# Redesigning an Antibody Fv Against a MazF-Type Toxin, One Design at a Time

Target, an mRNA-degrading endonuclease toxin of the MazEF module from Actinomycetes: MSLRRGEVWTLHGYPLPVVVVSGGMYNDQPQPHSVLAMPVLTAESLEAWTVPLADGQYAVVDRIRPYPKEDFRQRQRQIDARALAEVDTLLFKILATN

Starting binder, an antibody Fv with heavy chain (HC) and light chain (LC): VH: EVQLQQSGPVLVKPGASVKISCKASGYTFTDYLMHWVRQSNGKSLEWIGRILPGSGRASYKHNFKDKASLTVDKSSSTAYMELHSLTSEDSAVYYCAREDLEYWGQGTTLTVSS VL: QAVVTQESALTTSPGETVTLTCRSSTGAIDEDIYANWVQEKPDHLFTGLIAGTRKRFPGVPARFSGSLIGDKAALTITGAQTEDEAIYFCALNEGRTTVFGGGTKLTVL

Computed backbone of the complex, before any changes:
């Protein structure tokens, strides 16, 4: 099963869907057995480090973490290039701005 | 409508093994993991473990690692729990429950008696 | 291994608001450790109420809500009804393990 950057998935045993943000080079390695992803919240749960997605959802960028590939359940959709670019920009602000 | 139908009550002697079934219907079996839980003497619930039907991979509570073995048959949409080396302390009602604990089987009464 | 603690019993009256709590021995409940709430009625009738700490299942009455209060998960029944008399279990989930609390017997008089 191939997990692609920008895909929103539900997970087994987790309350929130996630958006995959690691690229294919990382995702397709035999190890680690995980991908990097961010939780997706509804508009009513907005936090300061978020990027709006379609349909009132928001990626929580500062909660990026590894998720085991075997826990991915159902692909919901692909977010668009604008949203991905905003995620990258905010992640770089979080990581690299003093 | 989601249904989880468990196998019937079982009476066995100490030292035996038993296999309890949980047949799922009304949803895509491989889309949801399955929990196994027991309730002794109508008291608290004990989580035994869970299984991902797609991969067949199971995770167990530490004290059940050597007691329980979880498997699935994807072609029949059926989850199984085998219990080993039974003692009277294993007498309980055993349940399967879907991933979010939203739907439960009717329970399987296991009685271990000498 | 975490121990999950719930009130052993609570009593309320029809129309009152009651809150049941669920605490982990190992730390605060947050977005990495989440709670499911399950109702047991007589004859071993188990019904899921809440998953993911806050999400009510379809068909569950709106008077049931899930939340975090401090470091605990909470199930609130706003305007309790006599049919809400039951045992309520909290299940805390972390990674691939689940731990049930001892259950709260709710009496509605």
């Amino acid at each position: 099963m191939s997990l692609r950057r920008g895909e929103v998935w539900t997970l087994h045993g987790y309350p929130l869907p996630v958006v995959v943000v690691s690229g294919g080079m990382y995702n397709d390695q035999p190890q680690p057995h995980s991908v990097l992803a961010m939780p997706v919240l509804t508009a009513e749960s907005l936090e300061a480090w978020t990027v709006p997605l379609a349909d009132g959802q928001y990626a929580v960028v500062d909660r990026i973490r590894p998720y085991p590939k075997e826990d991915f359940r159902q692909r919901q959709r692909q977010i668009d290039a604008r949203a991905l670019a905003e995620v990258d920009t905010l992640l770089f602000k979080i990581l690299a701005t003093n | 409508e989601v249904q989880l139908q468990q196998s019937g009550p079982v009476l066995v002697k100490p030292g035996a093994s038993v296999k309890i079934s949980c047949k799922a219907s009304g949803y895509t079996f491989t889309d949801y993991l399955m929990h196994w839980v027991r309730q002794s003497n109508g008291k608290s619930l004990e989580w035994i473990g869970r299984i991902l039907p797609g991969s067949g991979r199971a995770s167990y509570k530490h004290n059940f690692k050597d007691k329980a073995s979880l498997t699935v048959d994807k072609s029949s949409s059926t989850a199984y729990m085998e219990l080993h080396s039974l003692t009277s302390e294993d007498s309980a009602v055993y349940y399967c429950a879907r991933e979010d604990l939203e739907y439960w089987g009717q329970g399987t009464t296991l009685t271990v008696s000498s | 291994q975490a121990v999950v603690t719930q009130e052993s019993a609570l009593t309320t009256s029809p129309g009152e608001t009651v809150t049941l709590t669920c605490r982990s021995s190992t730390g605060a409940i947050d977005e990495d450790i989440y709670a499911n709430w399950v109702q047991e009625k007589p004859d071993h009738l188990f019904t899921g109420l809440i998953a993911g700490t806050r999400k009510r299942f379809p068909g569950v009455p709106a008077r049931f809500s899930g939340s975090l209060i401090g470091d605990k998960a909470a199930l609130t029944i706003t305007g309790a009804q006599t049919e809400d008399e039951a045992i309520y279990f909290c299940a805390l989930n972390e990674g691939r393990t689940t731990v049930f609390g001892g259950g709260t017997k709710l009496t509605v008089l």

Residues are numbered sequentially along each chain. Nothing here was tested at the bench: the structures and the effects on binding are all model predictions.

The site on the target combines a loop, H12 to L16, with a charged patch where acidic E70 and D71 lie near basic R73. R63 adds another positive charge. In the starting model, HC covers H12 and the charged patch, while LC reaches G13, Y14, P15 and R63. HC R57 and LC R96 both pair with target acids, and HC E99 pairs with R73. Each design below is compared with the template, the best design so far.

## 1. LC Y34H

Y34 sits in CDR-L1. Its side chain hydrogen-bonds to the backbone of target G13 and packs against G13, Y14 and P15. Judged against the template, Y34H is predicted to confer no change in binding to the target. H34 keeps the hydrogen bond and the P15 contact but loses the packing on G13 and Y14. Perhaps the retained polar contact offsets the smaller surface. The template stays as it was.

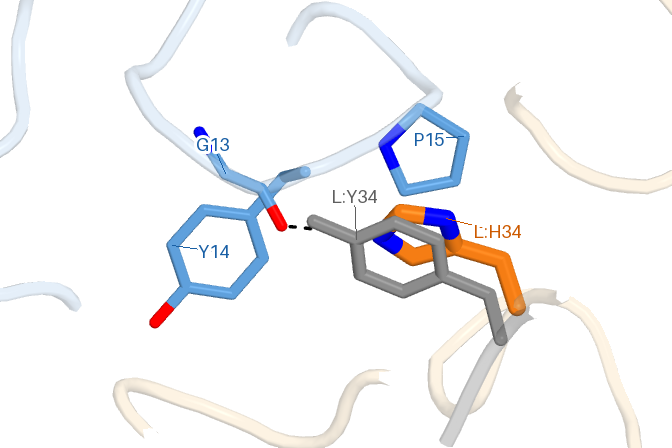
Close-up of LC Y34H with target residues G13, Y14 and P15; the old side chain is gray, the new one orange and the target blue. Throughout, dashed lines are the polar contacts of just the one model drawn; some don't hold up in repeat predictions, and the text doesn't count them.

## 2. HC R57S and HC E99D

R57, in CDR-H2, packs on target E70 and forms a salt bridge with it. E99, in CDR-H3, bonds to H12 and the backbone of G13, packs on H12, and pairs with R73. Once R57S and E99D are introduced together, the predicted interaction between binder and target weakens greatly. The model no longer settles on a docked arrangement, so there are no new contacts to read. D99 keeps the negative charge on a shorter side chain, which may not reach as well, but this pair cannot separate the two effects. Neither substitution is kept.

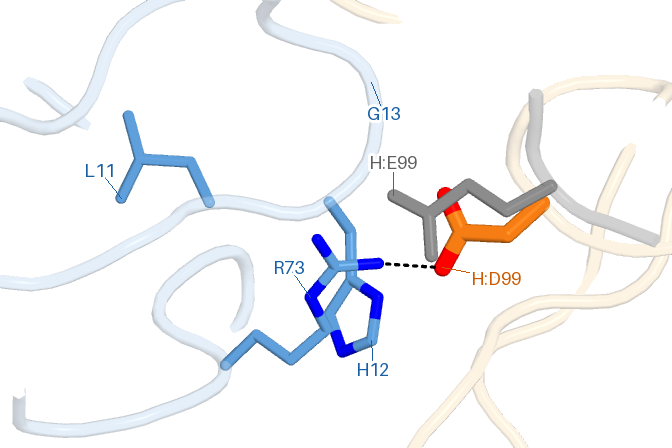
Close-up of HC E99D with target residues L11, H12, G13 and R73.

## 3. HC L52G

L52, in CDR-H2, packs on target H12. Change: L52G. Predicted effect on the binder's hold on the target: looser. Glycine has no side chain to replace the lost hydrophobic surface, a likely reason for the decline. The docked arrangement is also uncertain, so G52 has no dependable contacts to report. The template keeps L52.

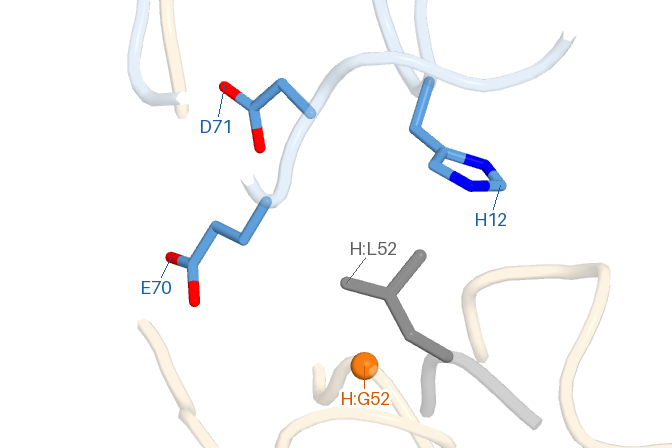
Close-up of HC L52G with target residues H12, E70 and D71.

## 4. LC D32E and LC G52L

D32, in CDR-L1, has no steady contact with the target in this template. G52, in CDR-L2, only grazes P15. Under D32E and G52L, the interface is predicted to become neither stronger nor weaker. Yet both new side chains find partners: E32 forms a salt bridge with R63, and L52 packs on P15. The contacts do not explain why these gains bring no predicted benefit. Neither substitution is carried forward.

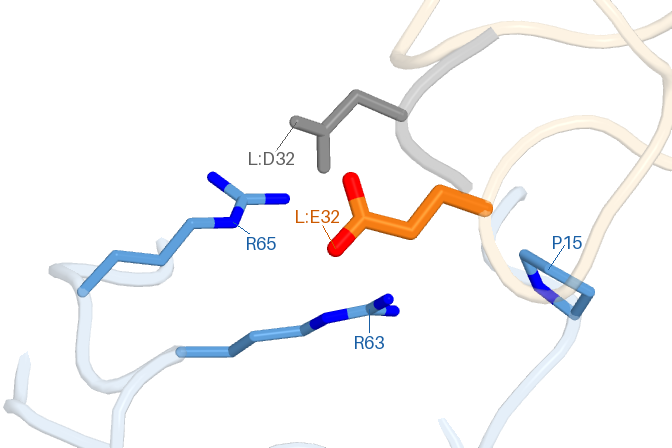
Close-up of LC D32E with target residues P15, R63 and R65.

## 5. HC Y32L and LC Y34M

HC Y32, in CDR-H1, packs on target R73. LC Y34 has the contacts with G13, Y14 and P15 described in the first design. The Y32L and Y34M changes, taken together, are predicted to help binding. L32 still packs on R73, and M34 packs on G13 and P15 without the tyrosine's hydrogen bond. Elsewhere, the side chain of LC N93 now bonds to the G13 backbone. Two smaller, nonaromatic side chains may fit this surface better, though the pair does not show which matters more. Both enter the template.

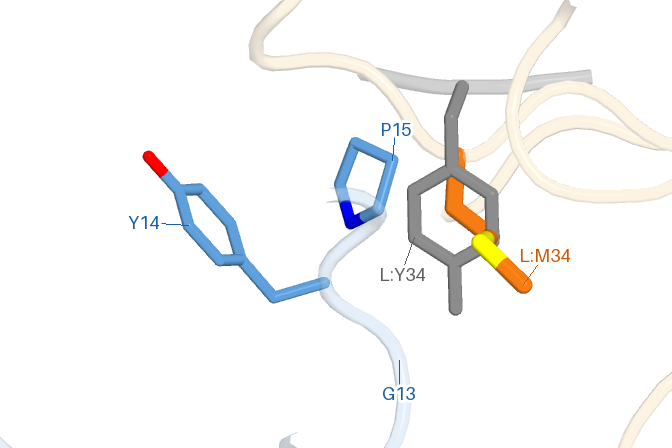
Close-up of LC Y34M, with the old binder laid onto the new pose, and target residues G13, Y14 and P15.

## 6. HC L33R and HC R57P

L33, in CDR-H1, packs on target H12, and R57 still packs on and pairs with E70. The model suggests that L33R with R57P leaves affinity for the target far lower than before. No reliable docked arrangement remains. L33R puts a charge where a hydrophobic side chain had packed, while R57P removes a positive charge facing an acid. Either could contribute. The template retains L33 and R57.

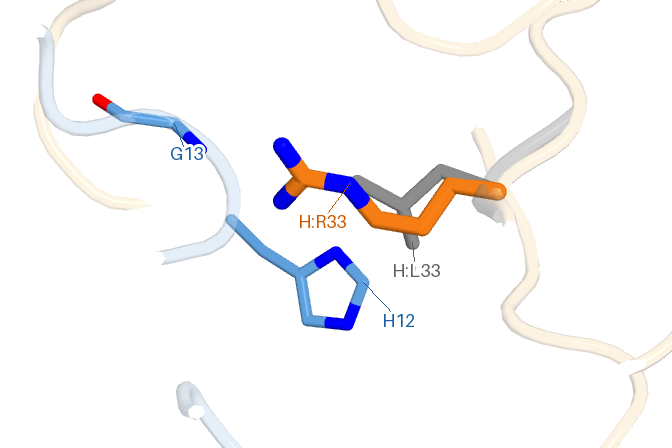
Close-up of HC L33R, with the variant laid onto the earlier design's pose, and target residues H12 and G13.

## 7. LC F57L

F57, in CDR-L2, makes no steady contact with the target. Judged against the template, F57L is predicted to confer diminished binding to the target. L57 also makes no steady contact, but M34 loses its packing on P15. Replacing an aromatic ring with a smaller side chain may disturb the loop's support from a distance. F57 remains.

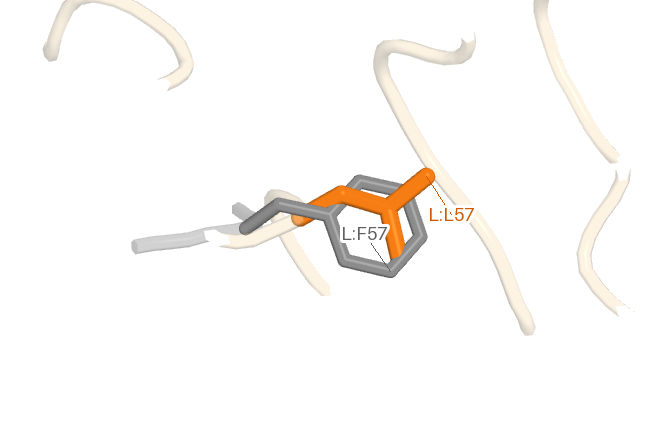
Close-up of LC F57L, where no target residue is close enough to be drawn.

## 8. LC I33L

I33, in CDR-L1, makes only marginal contact with target P15. Once I33L is introduced, the predicted interaction between this binder and the target weakens. L33 has the same marginal contact, so the listed contacts do not explain the loss. The two residues are equal in size and similarly hydrophobic, but differ in shape, which may matter within the loop. I33 stays.

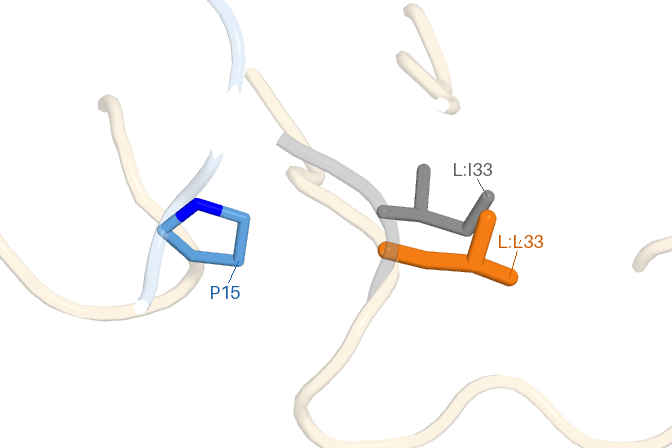
Close-up of LC I33L with target residue P15.

## 9. LC R96T

R96, in CDR-L3, packs on target E70 and forms salt bridges with E70 and D71. Change: R96T. Predicted effect on the binder's hold on the target: much looser. T96 has no steady contact. HC L52 gains packing on E70, but HC L32 loses its packing on R73. The likely reason is charge: threonine cannot replace arginine's positive charge opposite two acids. R96 is retained.

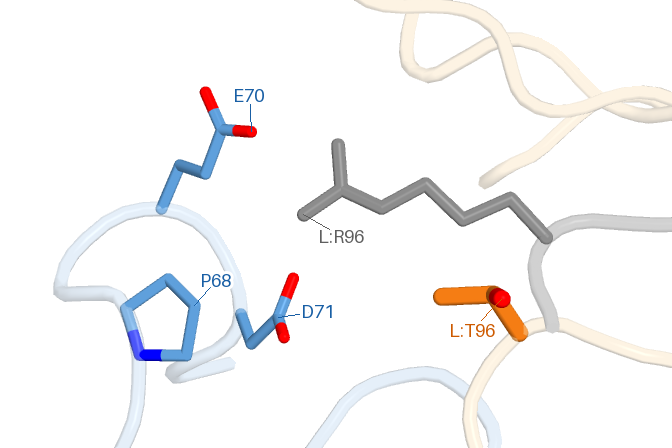
Close-up of LC R96T with target residues P68, E70 and D71.

## 10. HC L32Y and LC M34I

In the template, HC L32 packs on target R73, and LC M34 packs on G13 and P15. Under L32Y and M34I, the interface is predicted to become weaker. Y32 still packs on R73, and I34 touches G13, P15 and also Y14. More contact does not mean a better prediction here. Isoleucine is stiffer than methionine and tyrosine bulkier than leucine, so either may fit less well. L32 and M34 stay in place.

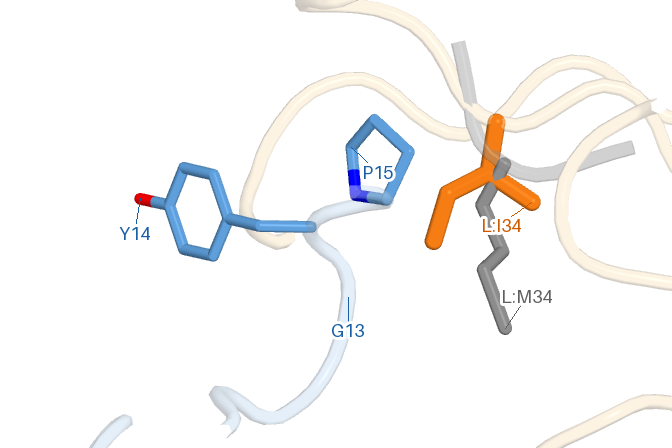
Close-up of LC M34I with target residues G13, Y14 and P15.

## 11. HC R57S

This design tests R57S alone. In the template, R57 packs on target E70 and forms a salt bridge with it. The R57S change is predicted to help binding. S57 only brushes E70, so the gain comes despite a lost salt bridge. One possible reason is that LC R96 already supplies positive charge to E70, making a second large arginine unnecessary. S57 joins the template.

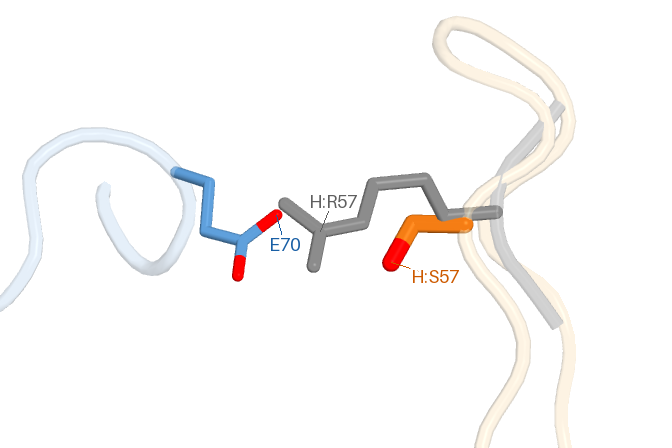
Close-up of HC R57S with target residue E70.

## 12. HC D31S and HC L32F

D31, in CDR-H1, lightly touches target H12, while neighboring L32 packs on R73. The model suggests that D31S with L32F leaves affinity for the target much lower than before. S31 grazes H12 and R73, and F32 still packs on R73. HC R50 gains a salt bridge with D71 and HC L52 packs on E70, but HC D100 loses its salt bridge with R73 and LC D32 loses its contacts with Y14. The bulkier ring may shift the binder, though D31S could also contribute. Neither is adopted.

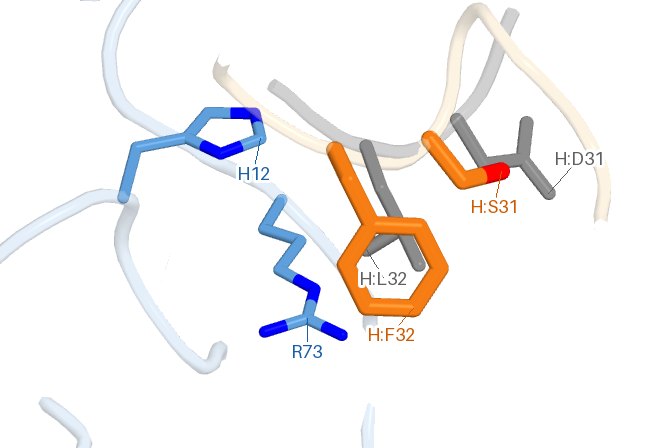
Close-up of HC D31S and HC L32F with target residues H12 and R73.

## 13. LC R96I

R96 packs on target E70 and pairs with E70 and D71. Judged against the template, R96I is predicted to confer greatly diminished binding to the target. The model finds no dependable docked arrangement. Isoleucine offers hydrophobic surface but no charge to answer the two acids, the same probable shortcoming as threonine. R96 remains.

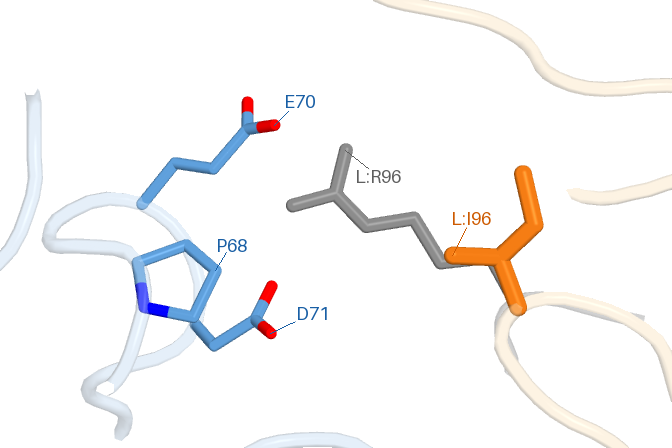
Close-up of LC R96I, with the variant laid onto the earlier design's pose, and target residues P68, E70 and D71.

## 14. HC L33K and HC E99H

L33 packs on target H12. E99 bonds to H12, packs on H12 and R73, and forms a salt bridge with R73. Once L33K and E99H are introduced, the predicted interaction between binder and target weakens severely, with no trustworthy pose. The pair adds a positive charge at 33 and removes a negative one opposite R73. That shift in charge probably suits this basic spot poorly, but the two effects remain entangled. The template is unchanged.

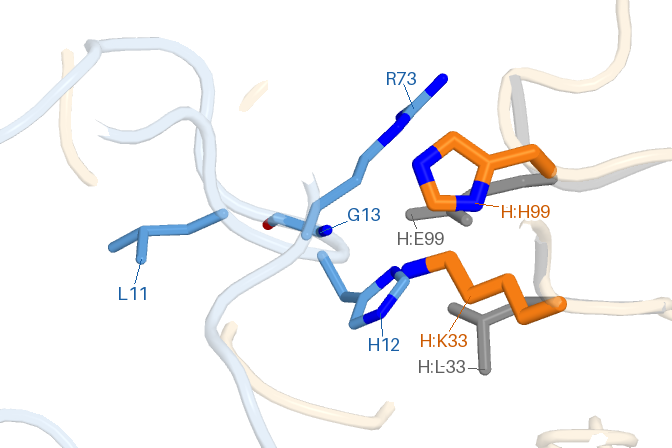
Close-up of HC L33K and HC E99H, with the variant laid onto the earlier design's pose, and target residues L11, H12, G13 and R73.

## 15. LC G52V and LC R96T

G52 makes slight contact with target P15, while R96 holds E70 and D71. Change: G52V with R96T. Predicted effect on the binder's hold on the target: far looser. No docked arrangement is predicted with confidence. R96T alone gave a similarly large loss in an earlier template, so the missing positive charge is a likely contributor; the effect of G52V remains unknown. Both original residues stay.

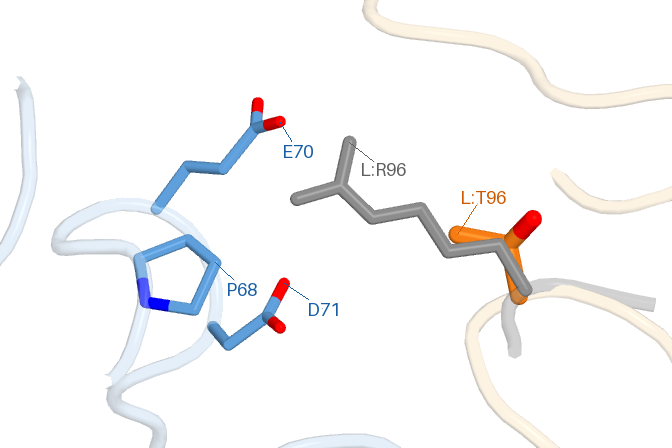
Close-up of LC R96T, with the variant laid onto the earlier design's pose, and target residues P68, E70 and D71.

## 16. LC D32E and LC N93G

In the current template, D32 hydrogen-bonds to and packs on target Y14, and forms a salt bridge with R63. The side chain of N93, in CDR-L3, bonds to the G13 backbone. Under D32E and N93G, the interface is predicted to become stronger. E32 keeps all of D32's contacts, while G93 has no steady contact. The longer acid may sit more comfortably between Y14 and R63, but the contribution of each substitution is unresolved. Both are carried forward.

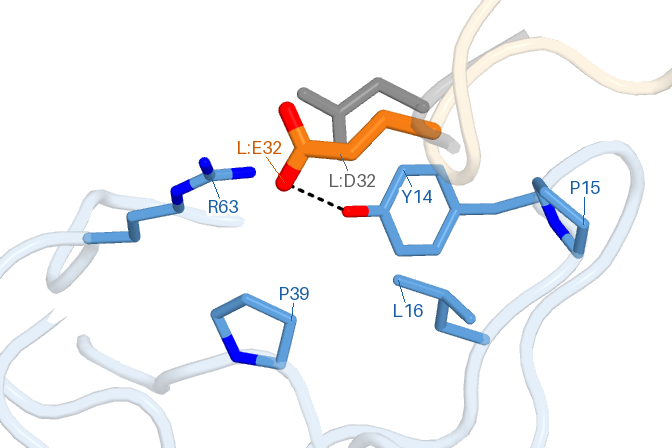
Close-up of LC D32E with target residues Y14, P15, L16, P39 and R63.

## The overall best design

The sixteenth design is the overall best, and is predicted to bind far better than the starting one. It carries HC Y32L and R57S, and LC D32E, Y34M and N93G. In its model, S57 now hydrogen-bonds to target E70.

Final binder, HC and LC: VH: EVQLQQSGPVLVKPGASVKISCKASGYTFTDLLMHWVRQSNGKSLEWIGRILPGSGSASYKHNFKDKASLTVDKSSSTAYMELHSLTSEDSAVYYCAREDLEYWGQGTTLTVSS VL: QAVVTQESALTTSPGETVTLTCRSSTGAIDEEIMANWVQEKPDHLFTGLIAGTRKRFPGVPARFSGSLIGDKAALTITGAQTEDEAIYFCALGEGRTTVFGGGTKLTVL

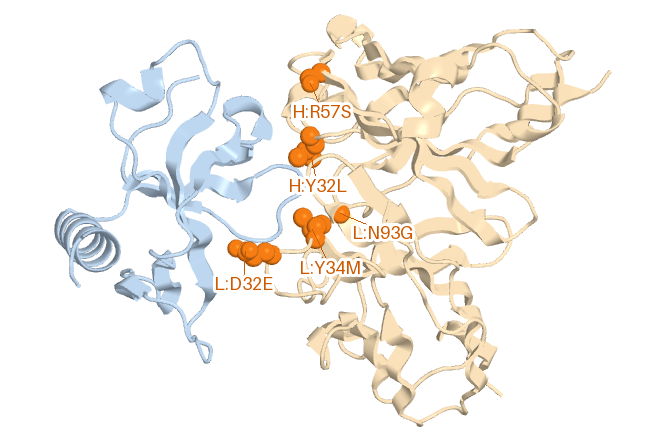
The whole final complex, with the target pale blue, the binder pale orange and the side chains that differ from the start shown as orange spheres.

## What this target wants from a binder

The predictions most clearly favor a positive charge at LC 96, facing E70 and D71: neither threonine nor isoleucine substitutes for arginine. At HC 57, by contrast, small, polar serine is favored over a second arginine.

Around H12, they favor leucine at HC 52 over glycine. Leucine at HC 33 and glutamate at HC 99 also look important, the latter opposite R73, but their replacements were tried only alongside other changes. Avoiding added positive charge here is a sensible, if unproven, rule.

Leucine at HC 32 and methionine at LC 34 appear to suit R73 and the G13 to P15 loop, again with credit shared between paired changes. Glutamate at LC 32 fits beside Y14 and R63, though its benefit appeared only alongside N93G. Finally, LC I33 and F57 are best left alone: even mild substitutions there are predicted to cost binding, despite little or no direct contact with the target.